Interviewer: The target is the probable transcription termination protein NusA from Candidatus Marsarchaeota: MRYIGLFESLTGASVKDCVQHGESLLFVVNPGNAGKAIGKRGSNIERVSKVLQKKVEVVEWADTLEDFVKSIFAPARILSVNLITNTDGSKRLIVVPHEEDQGLAIGKNGRNIQKARLLLKRYYDIEHVEIKSAKTLT

The starting antibody Fv, with each chain numbered sequentially, is: VH: QVQLVQSGAEVKKPGASVKVSCKAFGYTFTDTAIHWVRQAPGQGLEWVGWINPDTGITNYAQKFQGRVTMTRDTSISTAYMELSRLRSDDTAVYYCARPGPLSDALLIWGQGTMVTVSS VL: DIQMTQSPSSVSASVGDRVTIACRASESIGNELNWYQQRPGKAPQLLIYAASSLQSGVPSRFSGSGSGTDFTLTINSLQPEDFATYYCQQDYDDRYTFGGGTKLEIK

Here is the predicted structure of the unmutated complex.
């Protein structure tokens, strides 16, 4: 299927990648394209979702791990991003959102953290993503 | 096609625990959250909580915090709800359910598991 | 937690009638309100999501409206199979809550 071409045609946004996220489609858009992809009041995402009969999500690509993590978890405010390599060589990422944004970072039904795990495994080979409270770290 | 199949009816005494299973068929189990909803005889629907099978993260209704534990075994596509320190007012049908692809509304429901708590 | 209040708790109506059921949230939930139908002894079935979006396979005589705190389910031209209990439910909060239900009975 050619979801990228359809998305670009409907929204005018430049797309880097399309990934299956559960039963939804996740579009990773090139920097500067999130506004086009989403549209005013989400109009473009809504239109694409109706055409595809699937829930549609958008994440803006960023060239560094920290900036990409902040993009993934937007609009949750991220205070820190810490990469840890375990003794067996696997990588783990500790993400600390603002105290008020911890629920937002996890997302309804845990879908936002699941999205983060999917994308960070895909682009950075990070096995685990963990949300920690700012209170726990002080 | 897509379906959730639950374990059979349970009869328990006050103070015991019950563990209800919910096996997923026809889709990738880790793709969506599993919710639990109960209904006492003649009463309305009461949301208990959800588990994300991919991450293991849970969220419980305040009323059940401290008494309910939701787990899953991804190798057999099965979610579990355990309710401890049972009381007679925990007598209910317990449903598992999952959201559909277009919304967070609960589209696919299990057949329900009757849990009876009596002396 | 967000409280959901349904009214009426029961309604008697005849085949062919138009029925409305109200649901009120204790705080604004935007359009994040769903409607379910439940027949005796059966699991609930989703009718409407996002306040007004009709679930695939649900007859067009069902419609939903409202936003914010006040929502309505309308059933036009009741059929025999529509006599059931109806629940509203919010998914605005990560902790879902249901209304108390409205039992629709044949007159």
């Amino acid at each position: 299927m050619r979801y990228i071409g359809l998305f670009e045609s409907l929204t005018g946004a430049s797309v880097k990648d399309c990934v299956q996220h559960g039963e939804s489609l996740l579009f990773v858009v090139n920097p500067g394209n999130a506004g086009k992809a989403i549209g005013k009041r989400g109009s473009n995402i809504e239109r694409v979702s109706k055409v595809l009969q699937k829930k549609v999500e958008v994440v803006e690509w960023a060239d560094t791990l920290e900036d990409f993590v902040k993009s993934i978890f937007a609009p949750a405010r991220i205070l820190s991003v810490n990469l840890i390599t375990n003794t067996d060589g696997s990588k783990r990422l500790i993400v600390v959102p603002h105290e008020e944004d911890q629920g937002l970072a996890i997302g309804k039904n845990g879908r936002n953290i699941q999205k983060a795990r999917l994308l960070l495994k895909r682009y950075y080979d990070i096995e685990h993503v963990e949300i920690k409270s700012a209170k726990t770290l002080t | 096609q897509v379906q959730l199949v639950q374990s059979g009816a349970e009869v328990k005494k006050p103070g015991a625990s019950v563990k209800v299973s919910c096996k997923a068929f026809g889709y990738t189990f880790t793709d969506t959250a599993i919710h639990w909803v109960r209904q006492a005889p003649g009463q309305g629907l009461e949301w208990v909580g959800w588990i994300n099978p991919d991450t293991g993260i849970t969220n419980y209704a305040q009323k059940f915090q401290g008494r309910v534990t939701m787990t899953r075994d991804t190798s057999i596509s099965t979610a579990y709800m355990e309710l401890s320190r049972l009381r007679s007012d925990d007598t209910a049908v317990y449903y598992c359910a999952r959201p559909g692809p277009l919304s967070d509304a609960l589209l696919i429901w299990g057949q329900g598991t009757m849990v009876t708590v009596s002396s | 937690d967000i409280q959901m209040t349904q009214s009426p708790s029961s309604v008697s109506a005849s085949v062919g009638d138009r029925v409305t059921i109200a649901c009120r949230a204790s705080e604004s939930i935007g359009n994040e309100l769903n409607w379910y139908q439940q027949r005796p002894g059966k699991a609930p079935q989703l009718l409407i999501y996002a306040a007004s979006s009709l679930q695939s396979g649900v007859p067009s005589r069902f419609s939903g409206s409202g936003s914010g705190t006040d929502f309505t389910l309308t059933i036009n031209s009741l059929q025999p199979e529509d006599f059931a209990t109806y629940y509203c439910q919010q998914d605005y909060d990560d902790r879902y809550t249901f209304g108390g239900g409205t039992k629709l009975e044949i007159k």

Designer: Every structure and outcome here is computed, and none has been confirmed by experiment.

Interviewer: What does VH T55D do in CDR-H2?

Designer: The prediction is essentially unchanged, so threonine stays. Aspartate trades packing against target I113 and R117 for a salt bridge to R117, while VH N52 loses its hydrogen bond to target Q114. These effects may cancel.

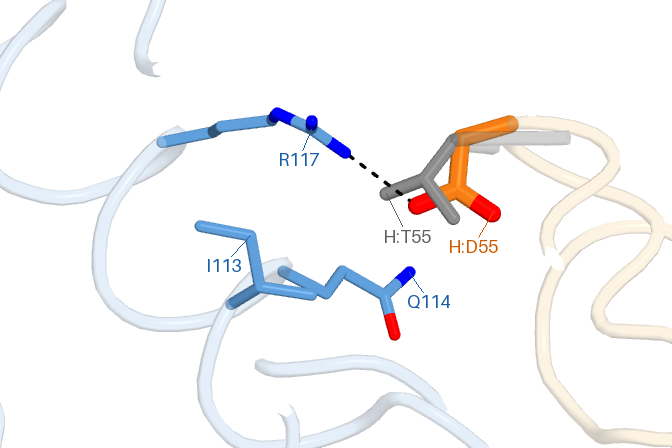
VH T55D is shown with target I113, Q114 and R117, the old side chain in gray, the new in orange and the target in blue. Dashes in these pictures mark polar contacts in a single prediction; the text follows the consensus of the predictions, so the two can differ.

Interviewer: And VH A33S+L102R, in CDR-H1 and CDR-H3?

Designer: That is a large predicted loss. Alanine lies against target N109, and leucine against target Q53 and K54. The mutant cannot be placed reliably, so its contacts are unknown and neither swap can be singled out.

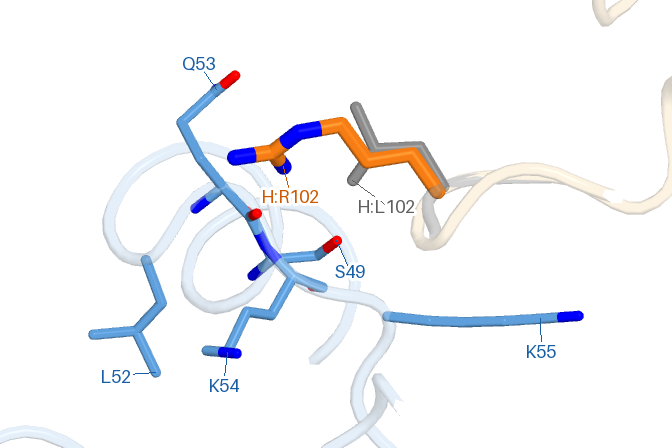
VH L102R is overlaid on the earlier pose beside target Q53, K54 and K55.

Interviewer: How does VH T30H+D54L fare?

Designer: The modelled interface deteriorates. Histidine keeps the backbone hydrogen bond to target Q114, and leucine rests against Q114 as aspartate does, so the contacts leave the loss unexplained.

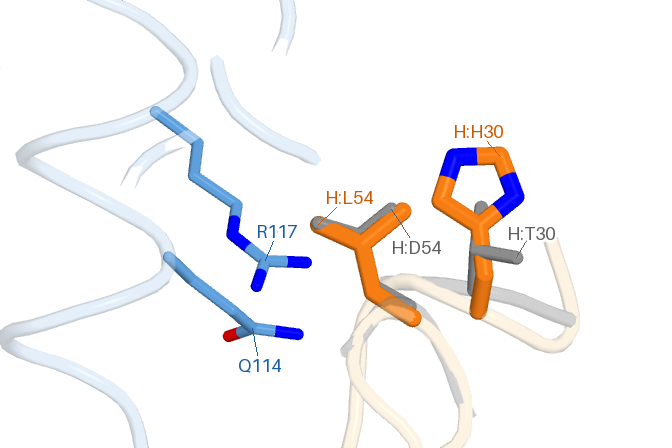
VH T30H+D54L appears with target Q114 and R117.

Interviewer: What about VH D54E+T55I, both in CDR-H2?

Designer: The modelled interface improves, making this the best design so far. The longer glutamate adds a hydrogen bond to target Q114, which VH N52 now also packs against. Isoleucine keeps threonine's contacts with target I113 and R117, and may suit their hydrocarbon portions better. Either swap could be responsible.

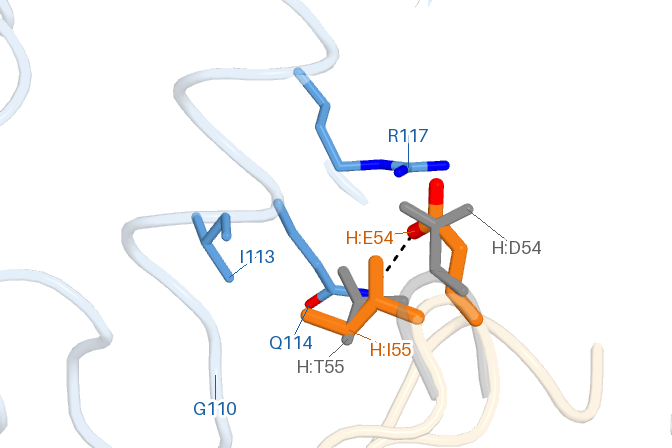
VH D54E+T55I is shown with target G110, I113, Q114 and R117.

Interviewer: What comes of VH T30S+I57W?

Designer: It is computed to be unfavorable. Serine makes a backbone hydrogen bond to target Q114, which threonine only grazes in this design. Tryptophan leans on target I106, replacing faint contacts with I106 and I113. These closer contacts do not explain the loss.

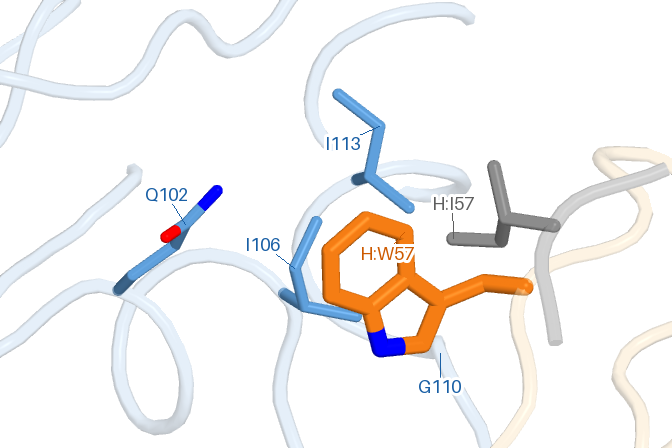
VH I57W appears with target Q102, I106, G110 and I113.

Interviewer: And VH L107G, in CDR-H3?

Designer: It brings a predicted gain and is carried forward. Neither residue holds a contact with the target. Elsewhere, VL D94 gains packing against target K108, while VL D91 loses its salt bridge to that lysine. The benefit may be indirect, with glycine letting the loop settle differently.

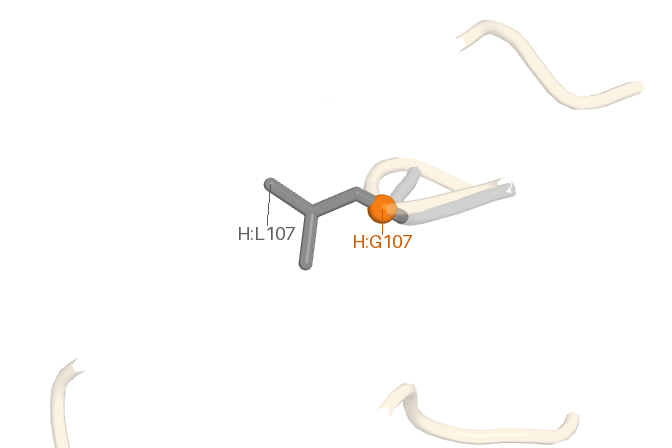
VH L107G is shown with no target residue close enough to draw.

Interviewer: What does VL D91I+Y96K do in CDR-L3?

Designer: The result is a predicted loss. Isoleucine keeps the backbone hydrogen bond to target K108, but lysine lacks tyrosine's bond to target N109. VH gains backbone bonds to target K55 yet loses contacts with target E23, Q114 and R117, suggesting a wider shift.

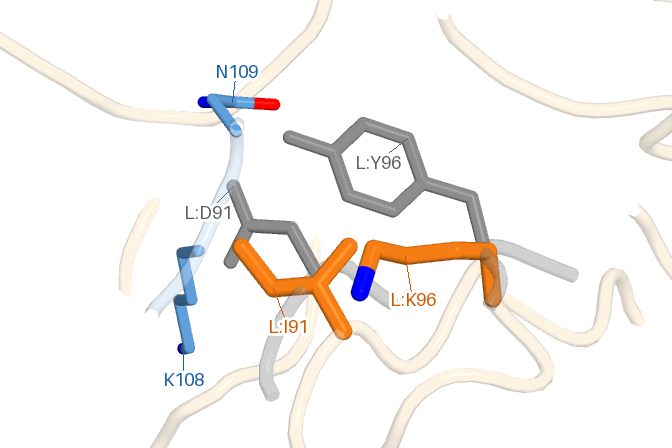
VL D91I+Y96K appears with target K108 and N109.

Interviewer: How about VH I55W?

Designer: The modelled interface deteriorates. Tryptophan still covers target I113 and R117 and also reaches V129. Its large, rigid ring may fit this patch less well than isoleucine, despite touching more of it.

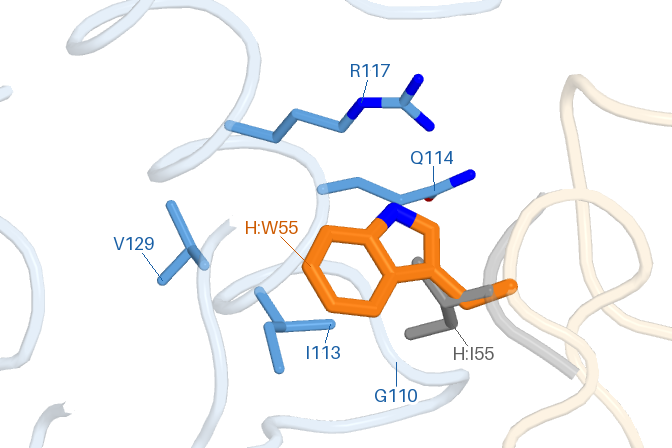
VH I55W is shown with target I113, R117 and V129.

Interviewer: And VH E54H+D104Y?

Designer: That pair is computed to be strongly unfavorable. In the best design so far, VH E54 hydrogen-bonds to target Q114 and pairs with R117, while VH D104 forms salt bridges with target K55 and K108. Histidine merely packs against Q114, and tyrosine against K108. Losing acidic partners for these positive charges is the likely cost, though each swap's share is unknown.

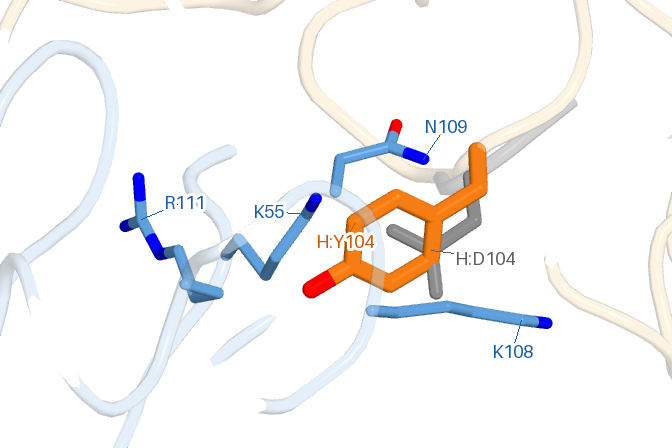
VH D104Y appears with target K55, K108, N109 and R111.

Interviewer: What happens with VH W50T+P101R?

Designer: It gives a predicted loss. Tryptophan's broad ring covers target N109 and G110, whereas threonine scarcely reaches N109. Arginine exchanges proline's contact with target E23 for a hydrogen bond to the backbone of target Q53. The links from VH T30 to target Q114 and VH E54 to target R117 also go, perhaps outweighing added packing on target K108.

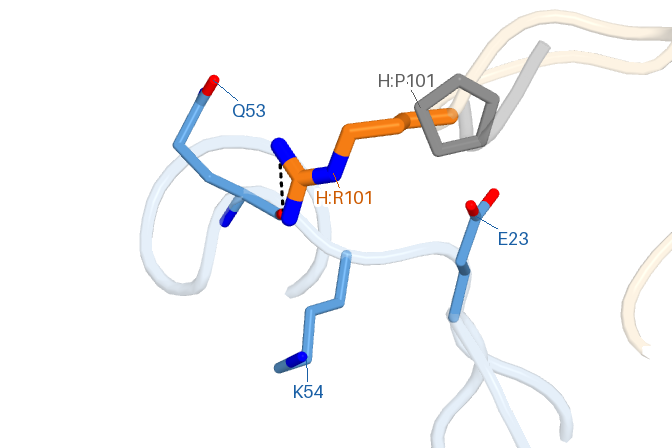
VH P101R is shown with target E23, Q53 and K54.

Interviewer: How does VH I57T+S103G compare?

Designer: The modelled interface deteriorates sharply. Threonine packs against target I106 and glycine's backbone bonds to target K55, where the old residues only brush the surface. However, VH E54 loses its salt bridge to target R117, and VH P101 its packing on target E23. Those indirect losses may dominate.

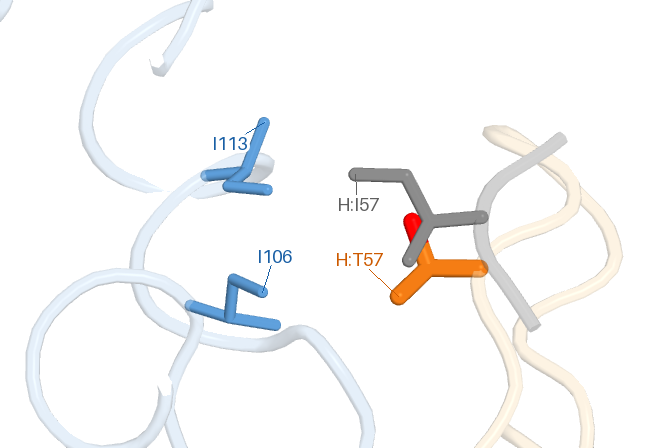
VH I57T appears with target I106 and I113.

Interviewer: And VH T30H+P99S?

Designer: The predicted loss is large. Histidine retains the backbone bond to target Q114, while serine gives up proline's light touch on target N109. Contacts even form elsewhere, including a hydrogen bond from VH W50 to N109, so the cause is unclear.

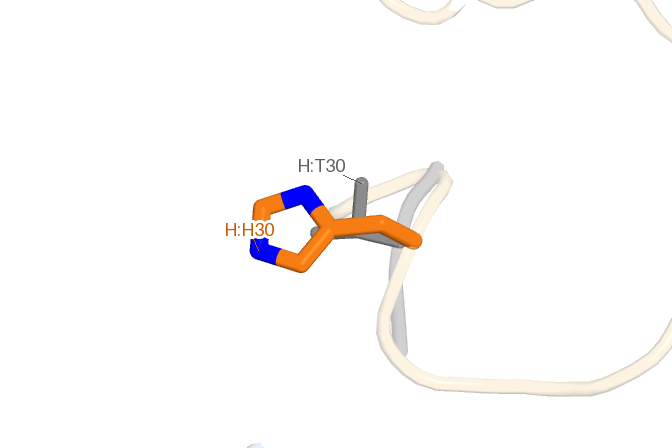
VH T30H is shown with no target residue drawn.

Interviewer: What about VH P99L + VL G30N?

Designer: This mutant is computed to be favorable and becomes the best design so far. Leucine in CDR-H3 settles against target N109, which proline hardly reaches. VL position 30, in CDR-L1, has no stable target contact either way. Fuller packing around N109 is a plausible reason, but no mutant isolates it.

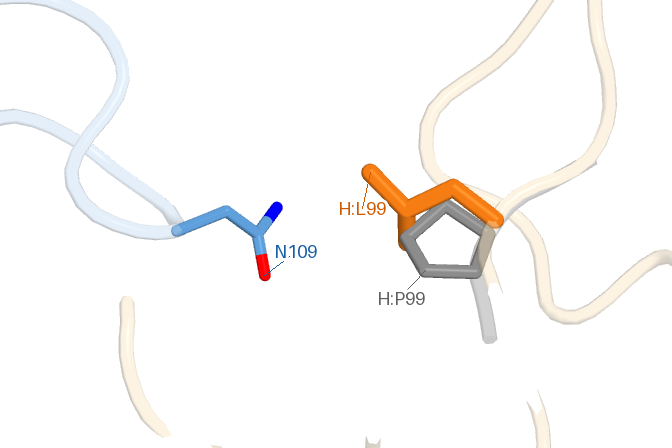
VH P99L appears with target N109.

Interviewer: What does VH I55N+L106F do?

Designer: It produces a large predicted loss. Isoleucine now lies against target G110, I113 and R117, while VH L106 has no lasting target contact. Polar asparagine might weaken that packing, or phenylalanine might disturb CDR-H3, but the mutant's placement is too uncertain to tell.

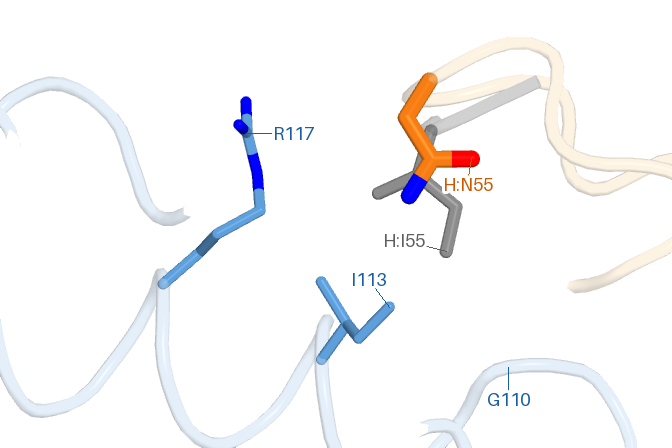
VH I55N is overlaid on the earlier pose beside target G110, I113 and R117.

Interviewer: And VH T32R+P101G?

Designer: The modelled interface deteriorates greatly. Arginine forms a salt bridge with target E23, where threonine has no regular contact, and glycine skims target E23 and K55 as proline does. The contacts do not account for this, though losing proline's rigidity could matter.

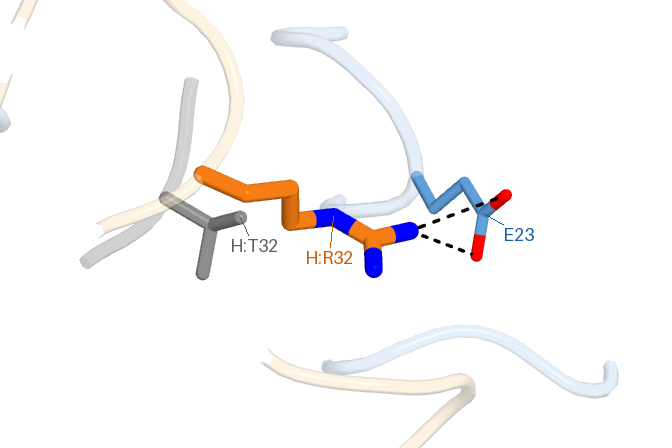
VH T32R is shown with target E23.

Interviewer: How does VH D31F fare in CDR-H1?

Designer: It is computed to be about neutral, so aspartate stays. Phenylalanine keeps the contact with target G22 and extends to H21, without evident benefit.

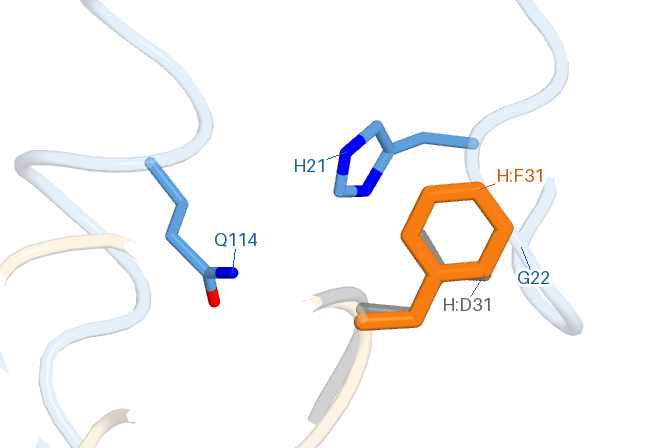
VH D31F appears with target H21, G22 and Q114.

Interviewer: And VH D31N?

Designer: That swap is a predicted loss, although asparagine sits against target G22 just as aspartate does. Lost charge alone is an incomplete explanation, since uncharged phenylalanine is tolerated.

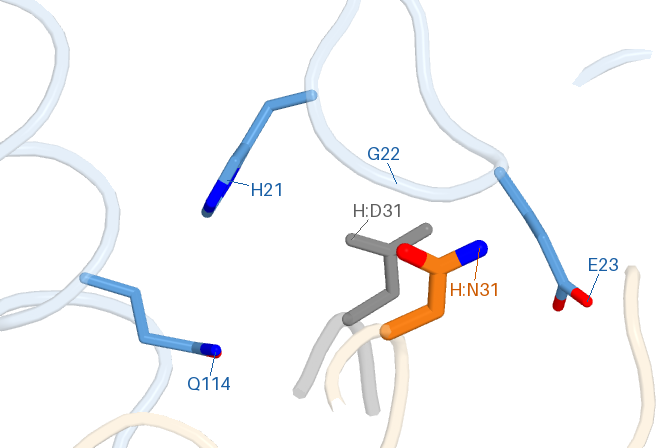
VH D31N is shown with target H21, G22, E23 and Q114.

Interviewer: Which design is best overall?

Designer: The one carrying VH D54E+T55I+P99L+L107G and VL G30N. It has a confidently modelled interface and a large predicted gain over the start: VH: QVQLVQSGAEVKKPGASVKVSCKAFGYTFTDTAIHWVRQAPGQGLEWVGWINPEIGITNYAQKFQGRVTMTRDTSISTAYMELSRLRSDDTAVYYCARLGPLSDALGIWGQGTMVTVSS VL: DIQMTQSPSSVSASVGDRVTIACRASESINNELNWYQQRPGKAPQLLIYAASSLQSGVPSRFSGSGSGTDFTLTINSLQPEDFATYYCQQDYDDRYTFGGGTKLEIK

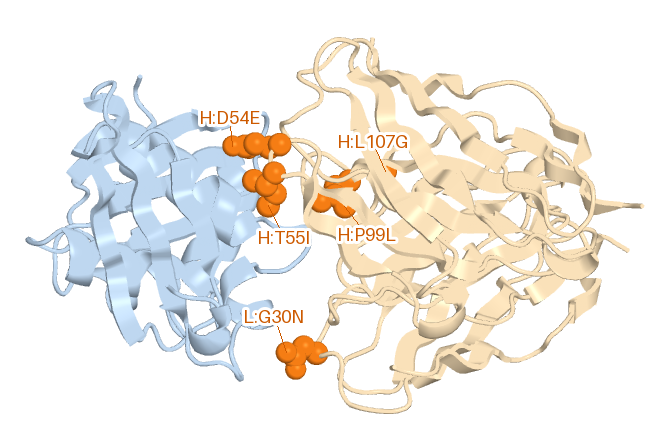
The final complex shows the target in pale blue, the binder in pale orange and the changed side chains as orange spheres.

Interviewer: What does this target want from a binder?

Designer: The predictions favor surrounding target N109 with packing from VH A33, W50 and L99 and hydrogen bonds from VH H35, VH N52 and VL Y96. They also favor complementary charges: VH D104 for target K55 and K108, VL E32 for K108, and VH R98 for target E23.

Along the target helix bearing I113, Q114 and R117, they prefer a long acidic side chain at VH 54 beside a moderately sized hydrophobic one at VH 55. In CDR-H3, they support keeping VH L102 against target Q53 and K54, with glycine at VH 107.

They disfavor tryptophan at VH 55 and asparagine at VH 31. Paired swaps also caution against removing the acids at VH 54 and 104, the aromatic rings at VH 50 and VL 96, or the proline at VH 101. An added contact often brings no predicted gain, especially when established ones disappear.